Side-chain replacements in a minibinder against a galactosyltransferase-related protein

The target is a galactosyltransferase-related protein from Burkholderiales.

Target sequence: MSGRTNLGFRAARARNLGTLAARGDYIIFLDGDCVPQRDFVRRHRRLAQPGHVVCGSRILLSEAGTGRVLGEHIDLQRLGLGRVLRWRLAGHLNKLLQLLVGWPDLGRTTRRFSWRRIKSCNMAAWRSDLELVNGFDESFLGWGHEDSDLVVRLFNAGVMRKDGAFATEVFHLWHRENQRDQESSNRQLVLRRAAERTTLAVRGLREEAAGG

Starting binder sequence: MKISDEELDKVVEEAIKEARKRGFSAPALRIDFEDEEGEKFKVVIALPNGKYKNKIAKYNLKTKELEEEEIEN

In silico complex, binder last:
Amino acid sequence: MSGRTNLGFRAARARNLGTLAARGDYIIFLDGDCVPQRDFVRRHRRLAQPGHVVCGSRILLSEAGTGRVLGEHIDLQRLGLGRVLRWRLAGHLNKLLQLLVGWPDLGRTTRRFSWRRIKSCNMAAWRSDLELVNGFDESFLGWGHEDSDLVVRLFNAGVMRKDGAFATEVFHLWHRENQRDQESSNRQLVLRRAAERTTLAVRGLREEAAGG
Amino acid sequence: MKISDEELDKVVEEAIKEARKRGFSAPALRIDFEDEEGEKFKVVIALPNGKYKNKIAKYNLKTKELEEEEIEN
């Protein structure tokens, strides 16, 4: 192995490793700093549809809220309505409605590429579709947009985006933000790939030769 | 292994807690499962602070233990 360094962003690598070792046909991705709701896997499976990638939803916890969850061992899967409302008012949750209201598998397909609500910390895709585009691109430096890059390349390959909001919410625990020095460069790379209709990751499930 | 939806949600929660408690250095955690209808799924949890770039932790549904294995890239 030529060695992939730890200088770049490692989330794409982690997700590709999970994909390479996979034996299932459908893969649900979750970041380790997220706490899923009850029925998280079932909620994703209900949205599973050939030719689609599900872009899930997240609810951000404040630093104080995260501290309480960890220190008081609060079960985020069993928050009562009263606590949900109090935590929203206290600013511990950045969203309320997605915890209270569900929406069935209707009207969720986006037929145009959209930057909105793409969160790699909560995403599901078919193994065959990931293989078609060579998975996440491990060449992205720093934080930001590796998820948008995947979705752009999937879209270019004919895989539609399906919105997971009001079904697949997870709680994202607070952590100190990563450096974002490369975010603008990463965004421009994604825009270029959208314009050029790129499908394959340069460094992904398989290492590809640069260019054609 | 076949598993009901209710059991699966508990398993995912427990696997994440076990990985955090043990401080595993593998960058990814994987749970492979099959529903009662025979459809195969997996959950892949990213642990990007892991030191060993070619390892994955697999949560064994029968033993409820994390098992590390090397991945050929």

All structures and changes in binding are computed predictions, unconfirmed by measurement.

In trial 1, the A28R/N73V variant is predicted to be a much weaker binder than the parent sequence, here the starting design. Binder Ala28, in strand 1, normally rests against target Ala14, and loop residue Asn73 hydrogen-bonds to target Arg13. The variant cannot be placed reliably, but arginine may crowd the first site, and valine cannot form the side-chain bond.

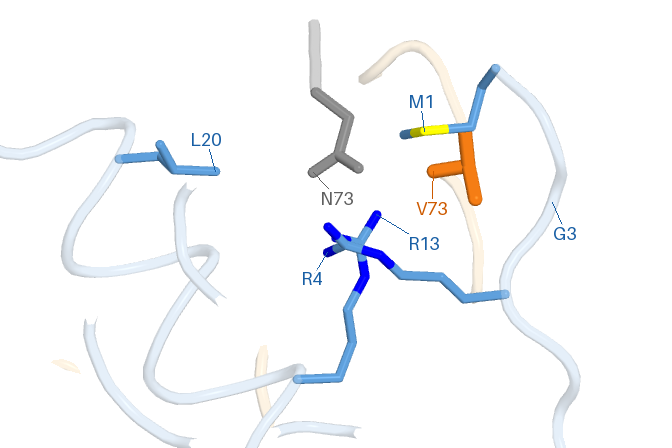
N73V overlaid on the parent's pose near target Arg13 and Leu20, with the old side chain gray, the new one orange and target residues blue. The close-ups each come from a single predicted structure, whose polar contacts are dashed; the text counts only contacts that most of the models share.

In trial 2, R20Q/V44Y makes the binder far inferior in predicted binding, with no dependable pose. Binder Arg20, in helix 1, originally bonds to the backbone of target Gly32. Val44, in binder strand 2, pairs backbones with target Ile28 and Leu30 while nestling among Gly18, Ile27 and Phe29, where tyrosine may be too large.

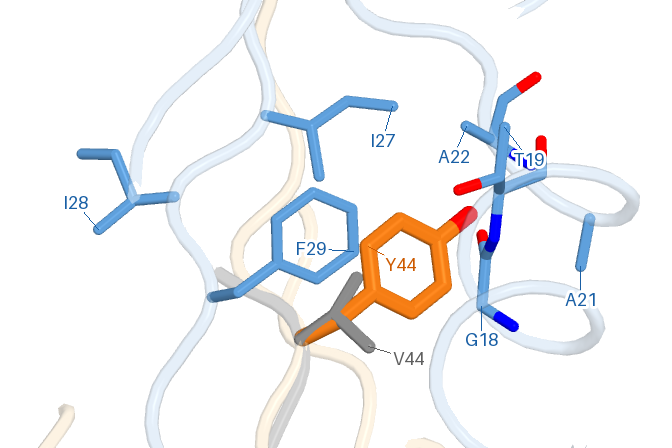
V44Y overlaid on the parent's pose near target Gly18, Ile27 and Phe29.

Trial 3, with V44W/I45V/P48W, gives a much weaker predicted hit. Its placement is uncertain, though tryptophan may likewise overfill position 44. The other replacements shorten binder Ile45, which lies against target Leu30, and remove the rigid ring of loop residue Pro48, whose backbone bonds to target Arg10.

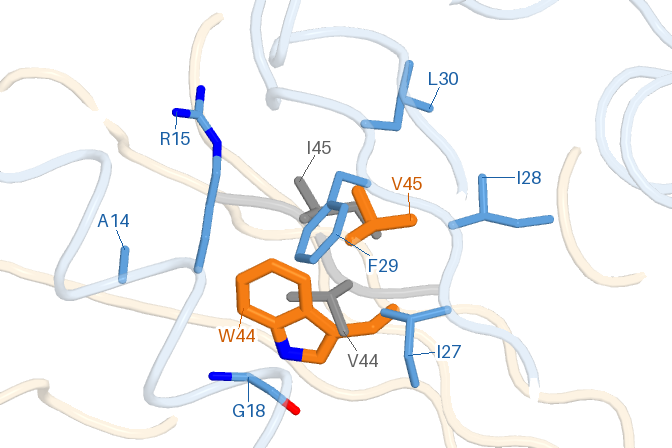
V44W/I45V beside target Gly18, Ile27, Phe29 and Leu30.

In trial 4, the computed outcome of E13M/V43D/I71A is a loss of binding. In an altered pose, binder helix residue 13 trades an unfavorable approach to target Asp75 for contact with Pro36 and Gln77. However, Asp43 puts a charge in the pairing strand, and loop residue Ala71 keeps target Leu17 but loses Ala21. These costs may outweigh the relief.

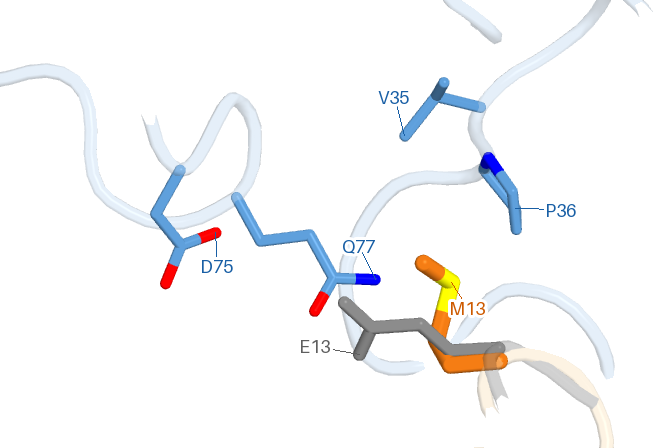
E13M beside target Pro36, Asp75 and Gln77.

In trial 5, K42L/E69K is predicted to leave a far poorer binder. Binder Lys42, in strand 2, normally lies along target Ala22, Arg23 and Ile27, near the like charge of Arg127. Glu69, in binder strand 4, has no stable partner on the target. Without a trustworthy pose, the contacts do not explain the loss.

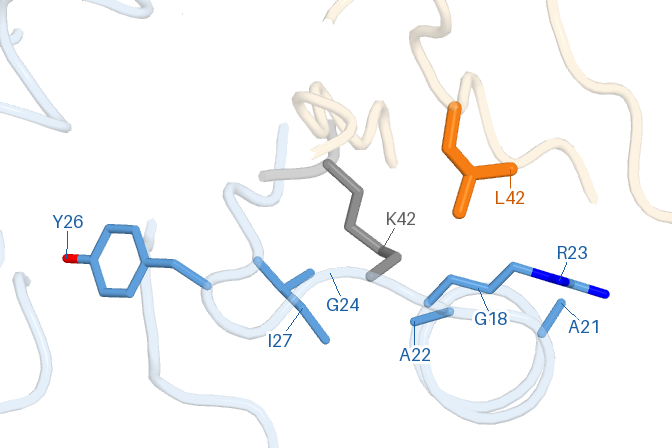
K42L overlaid on the parent's pose near target Ala22, Arg23 and Ile27.

In trial 6, the R30V/N54A variant is expected to bind less tightly than the parent sequence. Val30, in binder strand 1, touches target Gly18 but gives up arginine's hydrogen bond to the Ala21 backbone. Loop residue 54 loses its bond to target Arg13. New nonpolar contact apparently does not repay these polar losses.

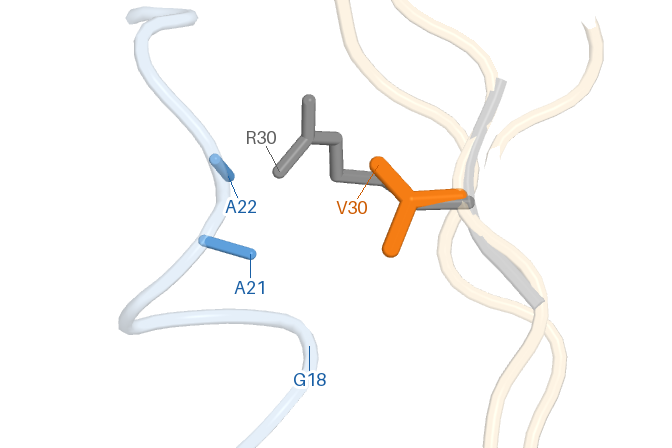
R30V beside target Gly18, Ala21 and Ala22.

In trial 7, the D35E/K40M/K53M variant is modelled as a much weaker binder, with no settled placement. In the parent sequence, Asp35 in strand 1 forms a salt bridge with target Arg45, Lys40 pairs backbones with target Asp25, and loop residue Lys53 only grazes the target. The longer glutamate might misalign the bridge, but its effect is not isolated.

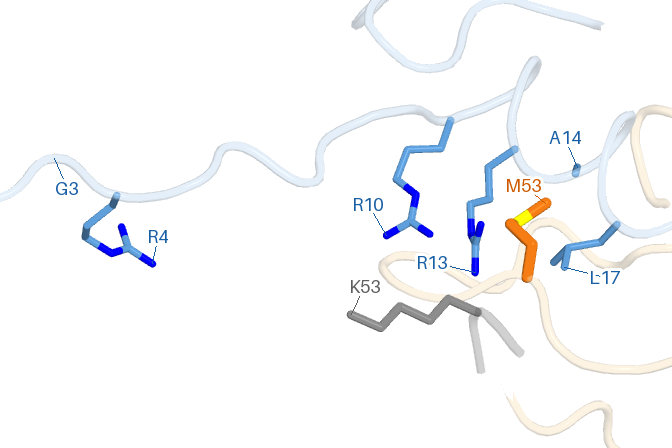
K53M beside target Arg10, Arg13 and Leu17.

In trial 8, V43F/V44L/I45M makes the binder inferior in predicted binding. Along binder strand 2, Phe43 gains packing against target Ile28 and Val41, but Leu44 loses target Phe29 and the backbone bond to Leu30, and Met45 only brushes the surface. The pose shifts, suggesting that these side chains together pry the paired strands partly apart.

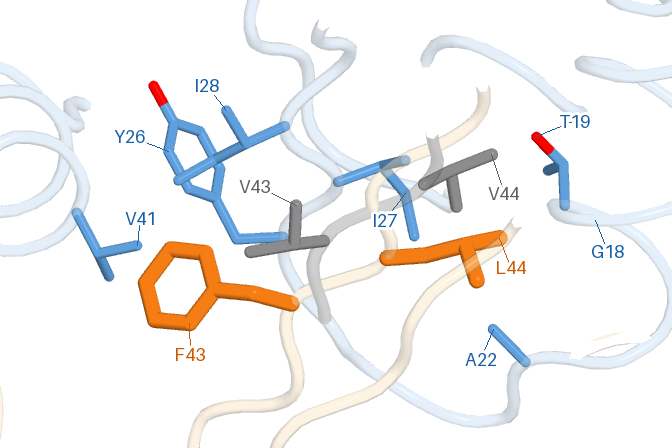
V43F/V44L beside target Gly18, Ile27, Ile28 and Val41.

Trial 9, with P48F/G50S, yields a much weaker computed hit that cannot be positioned reliably. Both binder loop residues originally bond to target Arg10 through their backbones. Proline restricts a backbone and glycine permits unusual turns, so replacing them may reshape the loop.

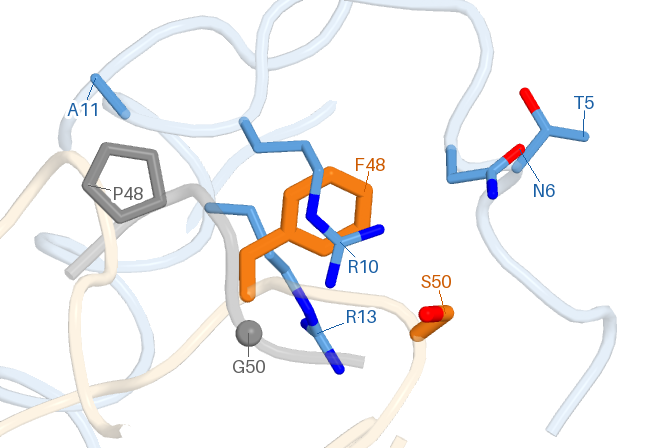
P48F/G50S overlaid on the parent's pose near target Arg10 and Arg13.

In trial 10, the predicted outcome of R30M/N54D is essentially no change in binding. Binder Met30 still touches target Ala21 but loses the hydrogen bond, while Asp54 turns a hydrogen bond with target Arg13 into a salt bridge. The effects may cancel, and neither replacement is kept.

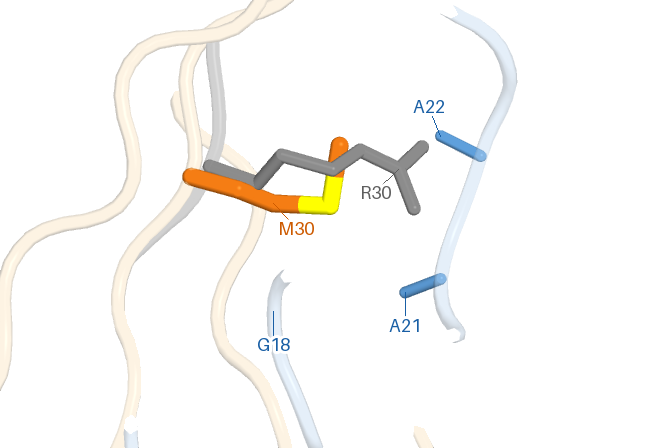
R30M beside target Gly18, Ala21 and Ala22.

In trial 11, L8V/V12A is predicted to leave a poorer binder. Both shortened helix 1 residues touch target Val41, but the pose shifts and binder Ala28 leaves target Ala14. The binder may be moving to fill the vacated space, at a cost that new salt bridges to target Arg42 and Arg78 do not cover.

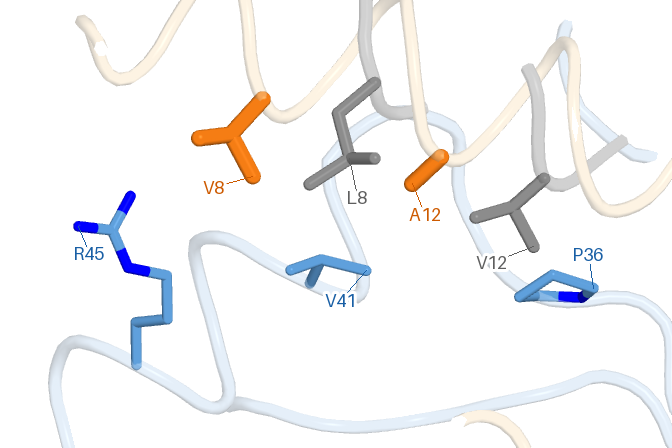
L8V/V12A beside target Pro36, Val41 and Arg45.

In trial 12, the P48I/I56H variant is expected to bind less tightly. His56, in binder strand 3, preserves contact with target Ala21, whereas Ile48 loses the backbone bond to target Arg10. This again suggests that proline helps shape the loop.

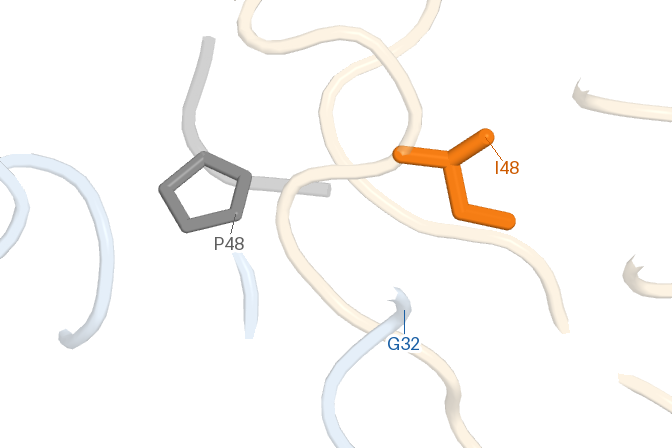
P48I near target Gly32, with the old binder overlaid on the new pose.

In trial 13, the D9Q/D35E/K42A variant is predicted to be a much weaker binder, and its pose is unresolved. Binder Asp9, in helix 1, normally accepts hydrogen bonds from the backbone of target Asp39 and Phe40, a role that suits a short carboxylate. Disturbing these bonds or the bridge from binder Asp35 to target Arg45 could matter; the part played by Ala42 is unclear.

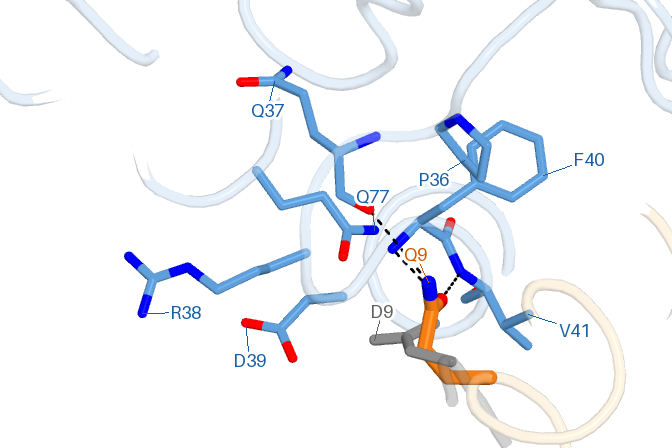
D9Q beside target Arg38, Asp39 and Phe40.

In trial 14, A28L/K42A/V44I makes the binder far superior in predicted binding. Binder Leu28 reaches beyond target Ala14 to Leu17 and Gly18, covering more of a nonpolar helix face. Ala42 sheds lysine's packing and its proximity to the positive target Arg127, yet keeps the backbone bonds to Tyr26 and Ile28. Ile44, branched near the backbone like valine and well suited to a strand, retains the target Phe29 contact and Leu30 bond lost in trial 8. Better packing and less repulsion may both contribute, though no replacement is tested alone. This variant becomes the parent sequence.

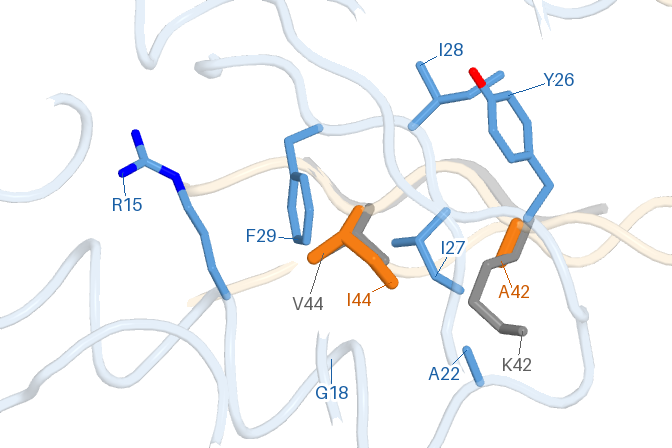
K42A/V44I beside target Gly18, Tyr26, Ile28 and Phe29.

In trial 15, L8A/F41H/K51F is predicted to leave a far poorer binder than the new parent sequence. Binder Leu8 and strand 2 residue Phe41 normally cover target Val41, with Phe41 also meeting target Tyr26 and Arg45; loop residue Lys51 has no lasting contact. No reliable pose emerges, but smaller or more polar side chains plausibly erode this hydrophobic cluster.

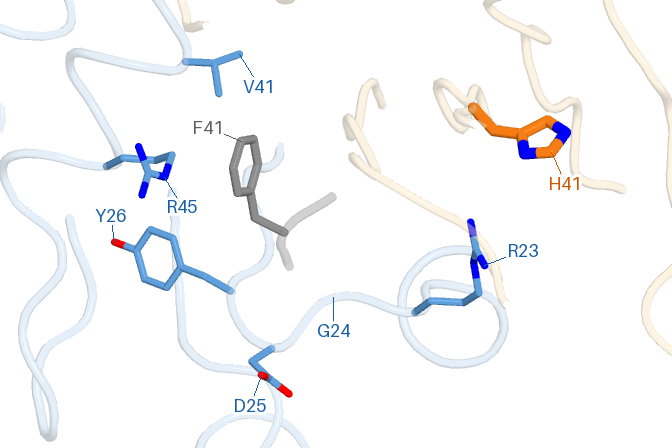
F41H overlaid on the parent's pose near target Tyr26, Val41 and Arg45.

In trial 16, the E13K/R30N/E39R variant is expected to bind about as tightly as the parent sequence. Binder Lys13 turns repulsion from target Asp75 into a salt bridge, and Asn30 bonds to the backbone of target Gly18 instead of Ala21. Arg39, in binder strand 2, approaches the like charge of target Arg45, perhaps offsetting any gain. The variant is not kept.

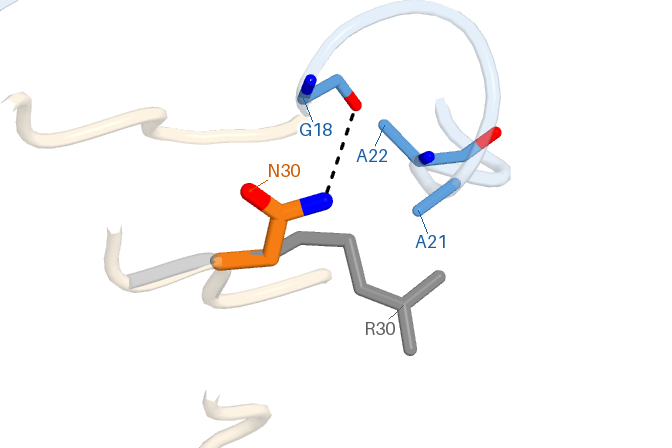
R30N beside target Gly18, Ala21 and Ala22.

In trial 17, the R20N/L28I/I45F variant is modelled as a much weaker binder, without a credible pose. In the parent sequence, Arg20 only skims target Gly32. Isoleucine at binder position 28 may fit the target helix less well than leucine, and phenylalanine at 45 may crowd target Leu30, but the causes cannot be separated.

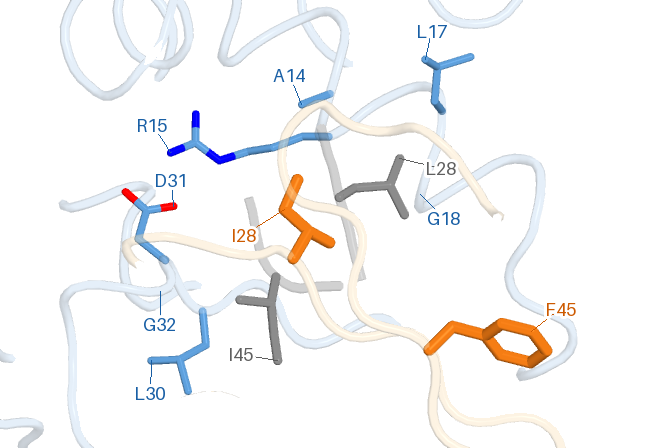
L28I/I45F beside target Ala14, Leu17, Gly18 and Leu30.

In trial 18, R20K/R30N makes the binder superior in predicted binding. Binder Lys20 makes no persistent contact, while Asn30 again bonds to the backbone of target Gly18. Nearby, binder Asp32 gains contact with target Ala22 and a bond to the Gly24 backbone, and binder Lys40 extends the strand pairing to target Tyr26. The shorter asparagine may permit this closer fit, but the same contacts bring no net gain in trial 16, so it cannot take sole credit. Both replacements are kept.

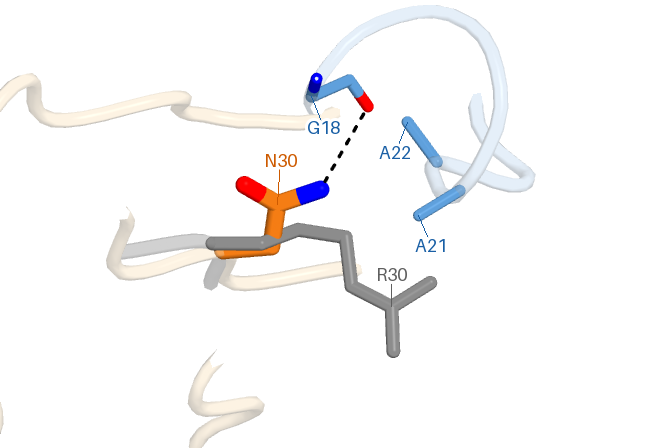
R30N with target Gly18, Ala21 and Ala22.

The best design carries R20K/A28L/R30N/K42A/V44I and is predicted to bind far better than the starting design, with a confidently modelled interface.

Final binder sequence: MKISDEELDKVVEEAIKEAKKRGFSAPLLNIDFEDEEGEKFAVIIALPNGKYKNKIAKYNLKTKELEEEEIEN

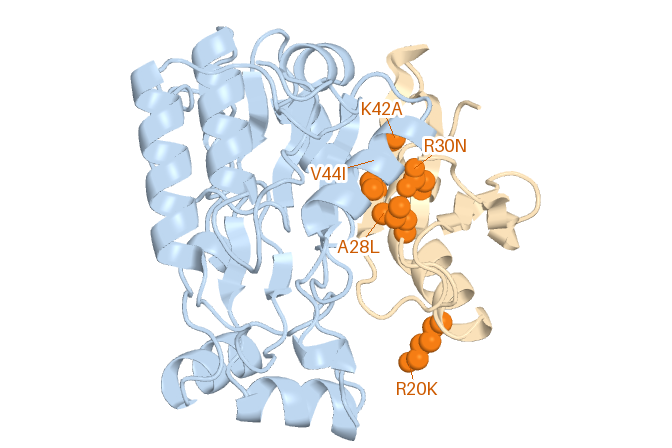
The whole final complex, with the target pale blue, the binder pale orange and side chains that differ from the start as orange spheres.

The predictions favor a binder whose residues 40 to 46 pair backbones with the target from Asp25 to Gly32. Along that strand, they favor isoleucine or valine at 44, isoleucine at 45 and phenylalanine at 41, with a small alanine at 42 when Leu28 and Ile44 accompany it. Facing the target helix and the loop after it, the preferred binder combination is nonpolar Leu28 with short, polar Asn30 and Asp32, which bond to the target backbone. Binder Leu8 and Phe33 cover target Val41, while acidic binder residues 5, 9 and 35 complement target Arg42 and Arg45.

The predictions disfavor variants with aromatic bulk at binder position 44, a charge at 43, a smaller side chain at 8, glutamate at 35 or no proline at 48. Because every trial combines replacements, these preferences remain inferences about the individual positions.